Minibinder variants against bacterial serine acetyltransferase

Target, bacterial serine acetyltransferase: MSQARVSATEPDWARERCHGFWDPSRRLLRSIRRFQSWRAKGIPLRWLKGYWVLQHRFWSAITGADIPLNARVGGGLVLPHPNGIVIHPGAVLGPNCMIFQQVTIGAGGSKPGVPTIGGHVDVGAGAKILGGITIGDHARIGANAVVLIDVPPGATAVGVPARVLAKSADQNSS

Starting binder: MEHELRRFLEAARAVRENPTDETLDRFFTIALAFLGKYPQMYYDARVIAAFFDVFFIGEKYFEENYGFN

Folding the sequences together gives this model.
């Protein structure tokens, strides 16, 4: 039986669907999505700004995540443990990423700027992805890795400083 | 801080009793000012309960009156 593959291009919005009221990571993401939708549609209701801004502040306090209202993150984002996540407002993430706790995506790496991250990228707990680097679609970032270099599509990066692991021969026949 | 908390809770009650553009706008104006001044109050049980009520009511009110997608 072939297994379904997670798309790097088509957001799976079901991944962001809240499971009951107390789903803090998804409620945080929902506040961002609703705020951005409200701004994009030009709806003039003044209280909706306050409504989504205040929800974002509340769920940010509860989760301990620092993900700005203007974040450029593709749909289908999963934050299993949102505490300590910091995403720089200039960073770009593609759809269907998974980001674990204590991950920093920001400036201050070897290259000027902030990261551009593709779709279906899984980032292990404690990883730091820093500087104007590119993380390719379907990449995997190991826990506590300090990533200062580009990571090719489908590759795995681990360590401090992170290195890209050699590909398995069976991955070449995809 | 007691006076500001009372104003916050009263504004939340006004939304619960009569959700309108005006009661919602007043609540969020008061809430942003109060929690900007006292950010530790995000963890207060009364504040959390009021947010849960107003978030639920506000979403229902928007769906019924404006159809936000």
């Amino acid at each position: 039986m072939s297994q379904a593959r997670v798309s790097a291009t088509e957001p799976d919005w079901a991944r962001e669907r809240c499971h009951g009221f107390w789903d803090p990571s998804r409620r945080l993401l929902r506040s961002i999505r609703r705020f951005q939708s409200w701004r994009a549609k030009g709806i003039p209701l003044r209280w909706l700004k306050g409504y989504w801004v205040l929800q974002h502040r509340f769920w940010s306090a509860i989760t301990g995540a620092d993900i700005p209202l203007n974040a450029r993150v593709g749909g289908g984002l999963v934050l299993p443990h949102p505490n300590g996540i910091v995403i720089h407002p200039g960073a770009v993430l593609g759809p269907n990423c998974m980001i674990f706790q204590q991950v920093t995506i920001g400036a201050g790496g070897s290259k000027p700027g902030v990261p551009t991250i593709g779709g279906h990228v899984d980032v292990g707990a404690g990883a730091k992805i820093l500087g104007g680097i590119t993380i390719g679609d379907h990449a995997r970032i190991g826990a506590n890795a300090v990533v200062l270099i580009d990571v090719p599509p489908g590759a795995t990066a681990v360590g401090v400083p992170a290195r890209v692991l050699a590909k398995s021969a069976d991955q070449n026949s995809s | 801080m007691e006076h500001e908390l009372r104003r916050f809770l009263e504004a939340a009650r006004a939304v619960r009793e009569n959700p309108t553009d005006e009661t919602l706008d007043r609540f969020f104006t008061i809430a942003l000012a109060f929690l900007g001044k006292y950010p530790q109050m995000y963890y207060d049980a009364r504040v959390i309960a009021a947010f849960f009520d107003v978030f639920f009511i506000g979403e229902k009110y928007f769906e019924e009156n404006y159809g936000f997608n």

All structures and binding outcomes described here are computed predictions, not measurements.

1. What does L24F do in helix 2 of the starting binder? Prediction: The candidate is predicted to bind better. Leu24 rests against target Trp47, whereas Phe24 has no steady partner, and binder Asp21 loses its hydrogen bond to Trp47. However, binder Phe27 and Ala31 now reach target Leu54, and binder Phe62 meets target Tyr51, so the benefit may be indirect. L24F is kept.

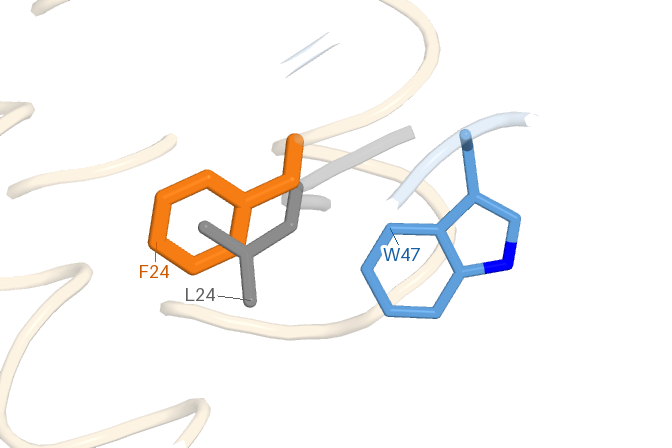
L24F beside target Trp47, with the old side chain in gray, the new one in orange and the target in blue. Each close-up shows one of several predicted models, with close polar atoms joined by dashes; a bond that most other predictions lack is treated as absent in the text.

2. How does adding A31I/F52L compare with the best design so far? Prediction: Predicted affinity decreases. Ile31 touches target Leu54 as alanine does. In helix 4, Leu52 stays against target Phe21 but exchanges Trp22 for Phe58. Contacts from binder Phe27 to target Leu54 and from binder Leu32 to target Arg57 disappear. Either mutation could be responsible, and neither is kept.

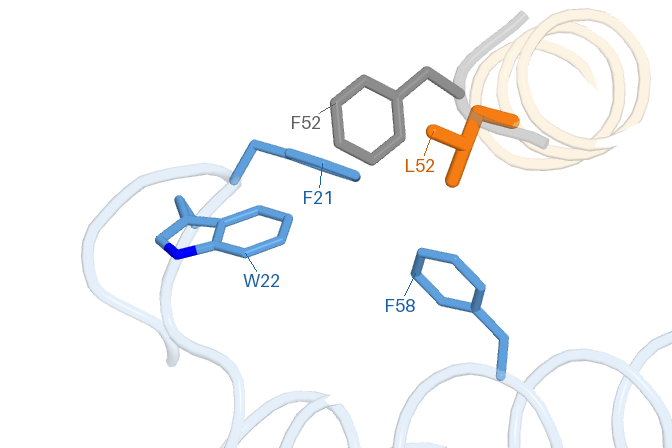
F52L with target Phe21, Trp22 and Phe58.

3. What happens with A31Y/F55G? Prediction: Predicted binding is greatly reduced. No reliable bound structure emerges, so only the old contacts offer clues. Binder Phe55 lies against target Tyr51, Gln55 and Phe58, a surface glycine has no side chain to cover, while tyrosine may crowd the spot where binder Ala31 meets target Leu54. Both mutations are dropped.

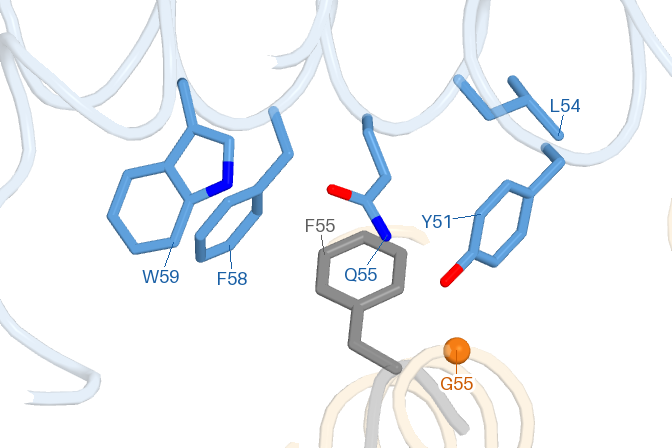
F55G with target Tyr51, Leu54, Gln55, Phe58 and Trp59.

4. What is the effect of Y42L, in helix 3? Prediction: Predicted affinity increases greatly. Leu42 retains the tyrosine's contacts with target Arg57 and Ala61 but not Phe58. Binder Leu32 gains target Val53, binder Phe55 gains target Leu54, and binder Glu59 forms a salt bridge with target Arg27. A smaller nonpolar side chain may let the neighbouring helices settle more favorably. This becomes the best design so far.

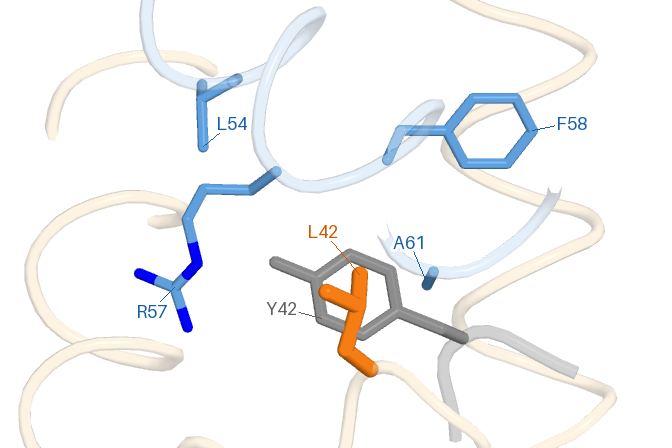
Y42L with target Leu54, Arg57, Phe58 and Ala61.

5. How does N69R, at the binder's C-terminus, fare? Prediction: It is predicted to bind worse. Asn69 only grazes target Arg30 and Arg34, while Arg69 hydrogen-bonds to them through its backbone. Placing another positive charge near these arginines may cost more than the bonds return. Asn69 stays.

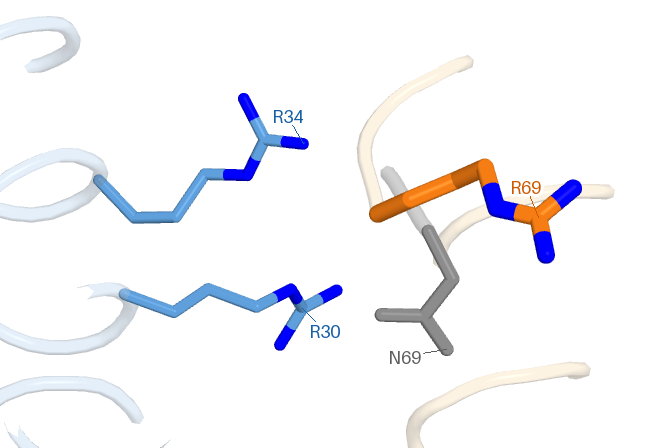
N69R beside target Arg30 and Arg34.

6. What comes of shortening an acidic side chain in helix 4 with E59D? Prediction: Predicted binding is essentially unchanged. Glu59 forms a salt bridge with target Arg27, and Asp59 pairs with both Arg27 and Arg30. Either carboxylate appears to suit this basic patch, and Glu59 is retained.

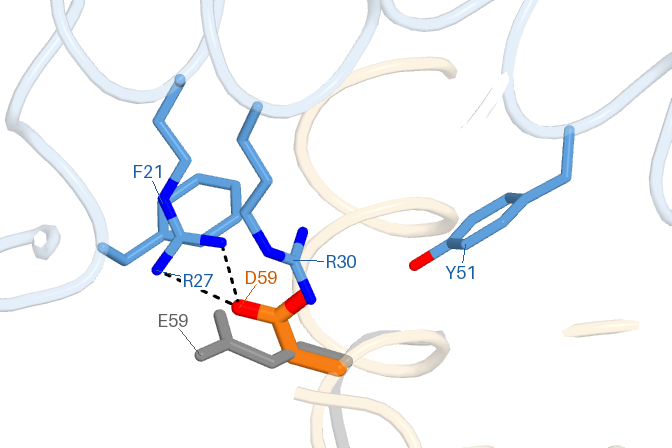
E59D with target Phe21, Arg27, Arg30 and Tyr51.

7. What about F56Q/F62L, both in helix 4? Prediction: Predicted binding is improved. Gln56 still touches target Phe21, and Leu62 still sits among target Trp47, Leu48 and Tyr51, so neither contact seems to require a binder ring. Binder Asp21 regains its hydrogen bond to target Trp47, which binder Phe24 now also touches, and the backbone of binder Phe55 bonds to target Tyr51. The mutations are carried forward together, their separate effects unknown.

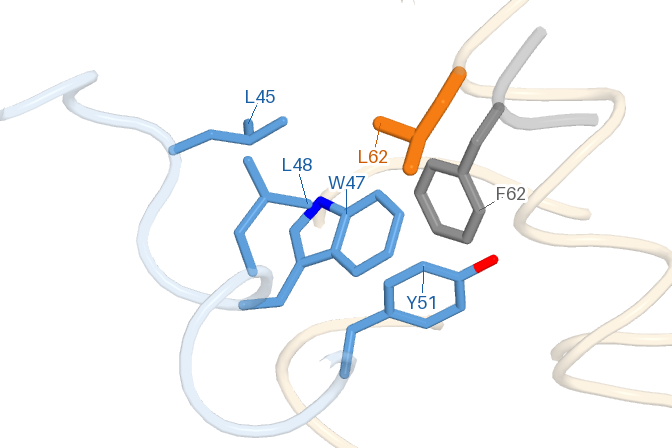
F62L with target Leu45, Trp47, Leu48 and Tyr51.

8. What does D21L do in helix 2? Prediction: The candidate is predicted to bind far worse. Asp21 hydrogen-bonds to target Trp47, whereas leucine can only lean against it. New hydrogen bonds from binder Glu59 to target Tyr51 and Gln55 do not compensate. In this design, the tryptophan's indole NH seems to favor a polar partner. Asp21 stays.

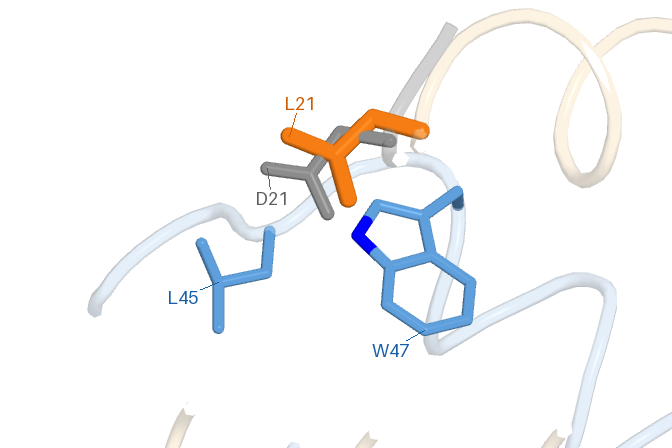
D21L beside target Leu45 and Trp47.

9. How does F24Y/D25E, in the same helix, compare? Prediction: Predicted affinity decreases sharply. Tyr24 touches target Trp47 as phenylalanine does, and Glu25 lies against that ring where Asp25 only brushes it. Binder Asp21 loses its hydrogen bond to the tryptophan, perhaps displaced by the larger side chains. That may be only part of the cause, since L24F loses the same bond with a predicted gain. The pair is set aside.

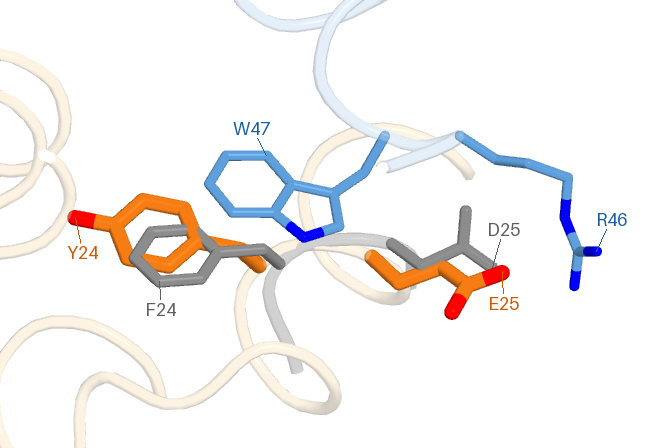
F24Y/D25E beside target Arg46 and Trp47.

10. What follows from F52V/E59D/F68L? Prediction: Predicted affinity increases. Val52 keeps target Phe21 but gives up Trp22. Asp59 preserves the salt bridges to target Arg27 and Arg30 and adds a side-chain hydrogen bond to Tyr51. In the terminal loop, Leu68 only skims target Ile43 and Leu48, where Phe68 rests against Leu48. The new bond may help, but E59D alone is neutral in an earlier design, so no single mutation earns the credit. All three are kept.

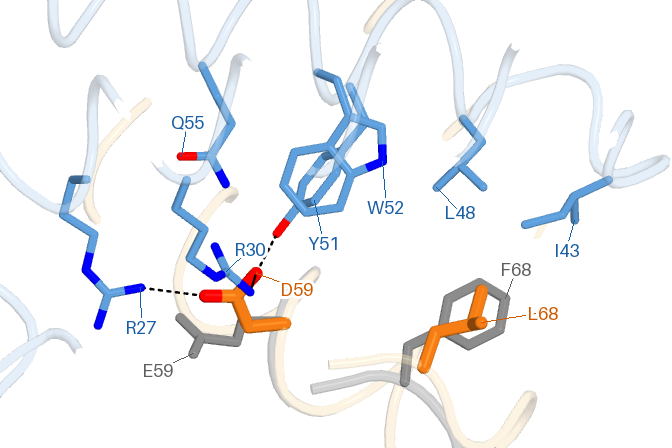
E59D/F68L with target Arg27, Arg30, Ile43, Leu48, Tyr51, Trp52 and Gln55.

11. What happens in helix 4 with F55M? Prediction: Predicted binding is reduced. Methionine keeps the backbone hydrogen bond to target Tyr51 and contacts with target Phe21, Gln55 and Phe58, but loses the ring's packing against Tyr51 and Leu54. A narrow, flexible chain probably covers this patch less well than a broad ring. Phe55 stays.

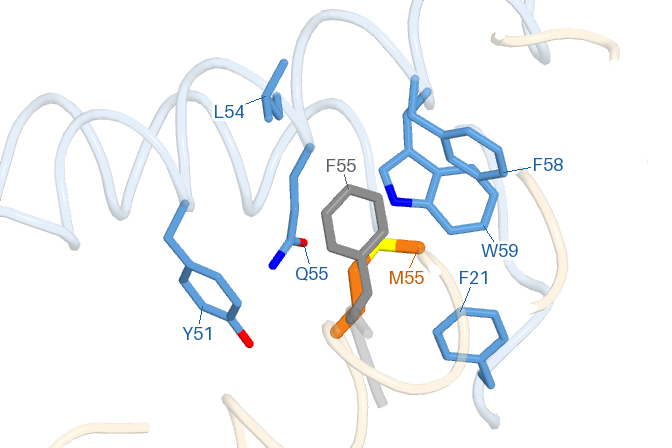
F55M with target Phe21, Tyr51, Leu54, Gln55, Phe58 and Trp59.

12. How does helix 2 respond to D21N/D25T/F28D? Prediction: The candidate is predicted to bind about as well as the best design so far. Asn21 preserves the hydrogen bond to target Trp47, while Thr25 loses the salt bridge to target Arg46. Asp28 still touches target Trp47, Gly50 and Leu54, and swaps packing against Tyr51 for a hydrogen bond to its backbone. Binder Phe27 and Ala31 also reach target Leu54, so gains may offset losses. The mutations are not adopted.

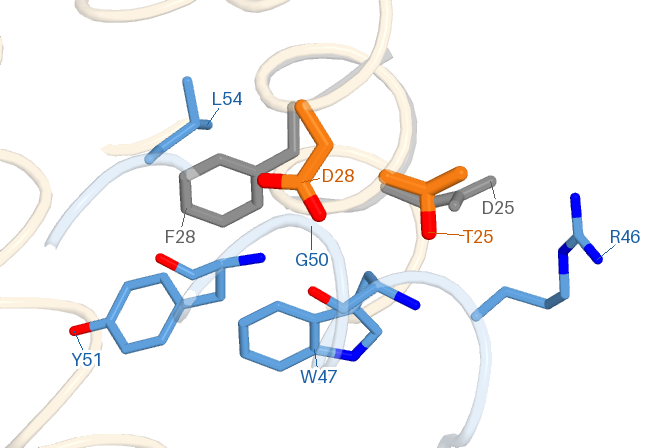
D25T/F28D with target Arg46, Trp47, Gly50, Tyr51 and Leu54.

13. What if D59E restores the glutamate? Prediction: Predicted affinity holds roughly steady. Glu59 keeps the salt bridges to target Arg27 and Arg30 and the backbone hydrogen bond to target Tyr51, but lacks the side-chain bond to that tyrosine. That bond therefore seems to contribute little. Asp59 remains.

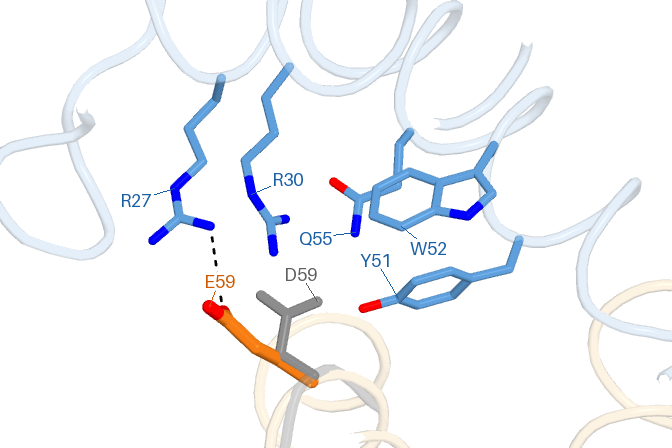
D59E with target Arg27, Arg30, Tyr51, Trp52 and Gln55.

14. What is the effect of Y61F, in helix 4? Prediction: Predicted binding is about the same. Either ring lies against target Trp47, which suggests that the tyrosine's hydroxyl is dispensable here. Tyr61 is left in place.

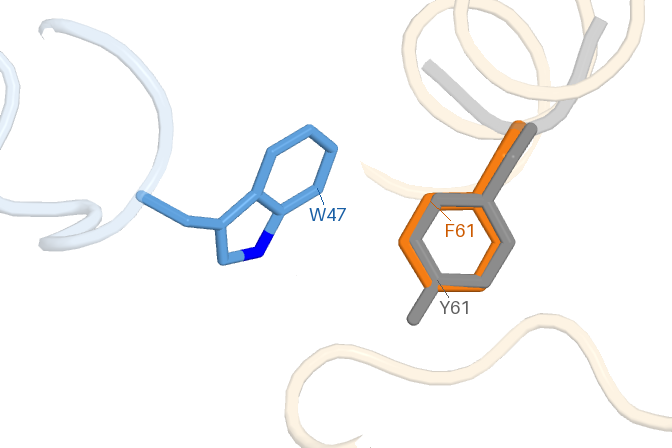
Y61F beside target Trp47.

15. How does L42E/F51L/D59Q fare? Prediction: It is predicted to bind worse. Glu42 gains a salt bridge with target Arg57 but loses Phe58 and Ala61. Binder Phe51 covers target Leu54 and Phe58, whereas Leu51 hardly reaches Leu54. Neutral Gln59 replaces the salt bridges to target Arg27 and Arg30 with a hydrogen bond to Arg27. Lost nonpolar contact and lost charge pairing could both contribute, and none of the mutations is kept.

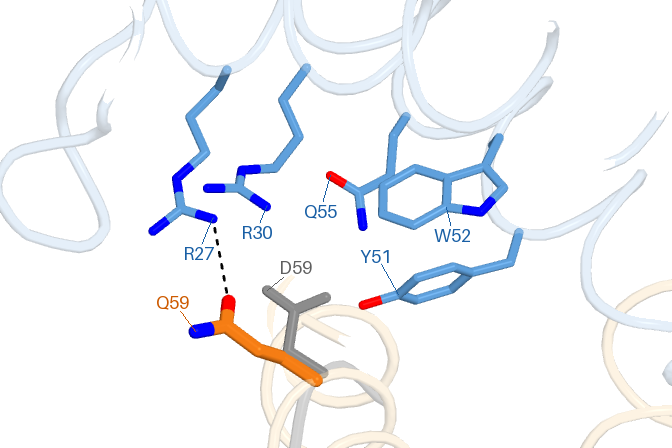
D59Q with target Arg27, Arg30, Tyr51, Trp52 and Gln55.

16. What does F55L do? Prediction: Predicted binding is greatly reduced. Leu55 keeps target Phe21, Tyr51 and Gln55, along with the backbone hydrogen bond, but no longer reaches target Leu54 or Phe58. As with methionine, being hydrophobic appears insufficient without the ring's breadth. Phe55 is retained.

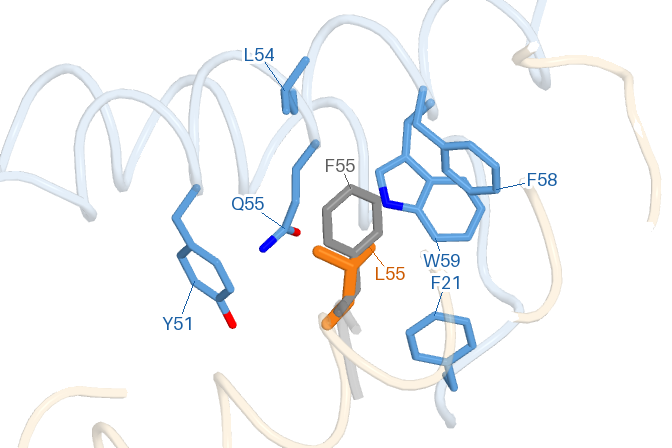
F55L with target Phe21, Tyr51, Leu54, Gln55, Phe58 and Trp59.

The best design overall carries L24F/Y42L/F52V/F56Q/E59D/F62L/F68L and is predicted to bind far better than the start, with a confidently modelled interface: MEHELRRFLEAARAVRENPTDETFDRFFTIALAFLGKYPQMLYDARVIAAFVDVFQIGDKYLEENYGLN

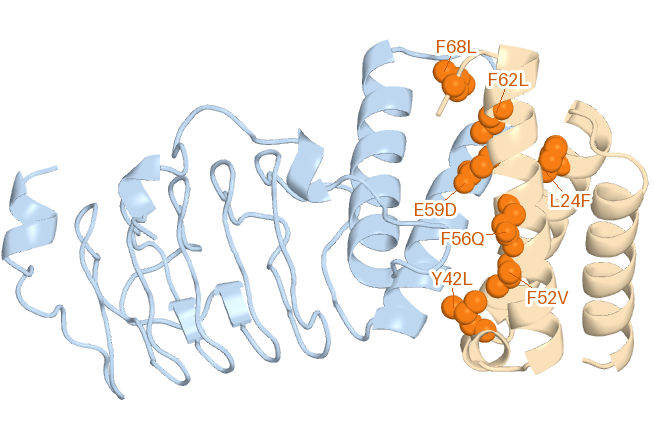
The whole final complex, with the target in pale blue, the binder in pale orange and side chains that differ from the start as orange spheres.

What does this target want from a binder? The predictions favor nonpolar coverage of the target helix running from Trp47 to Ala61, with polar partners at its edges. They favor phenylalanine at binder position 55, spanning target Phe21, Tyr51, Leu54, Gln55 and Phe58, and leucine over tyrosine at binder position 42. Binder position 21 suits a hydrogen-bond acceptor for target Trp47, and binder position 59 suits either acidic residue, facing target Arg27 and Arg30.

Elsewhere on the binder, phenylalanine is preferred to leucine at 24, either tested ring serves at 61, and smaller side chains at 52, 56, 62 and 68 are favored in the combinations kept. The predictions argue against replacing Phe55 with methionine or leucine, putting leucine at 21 or arginine at 69, and enlarging positions 24 and 25 together.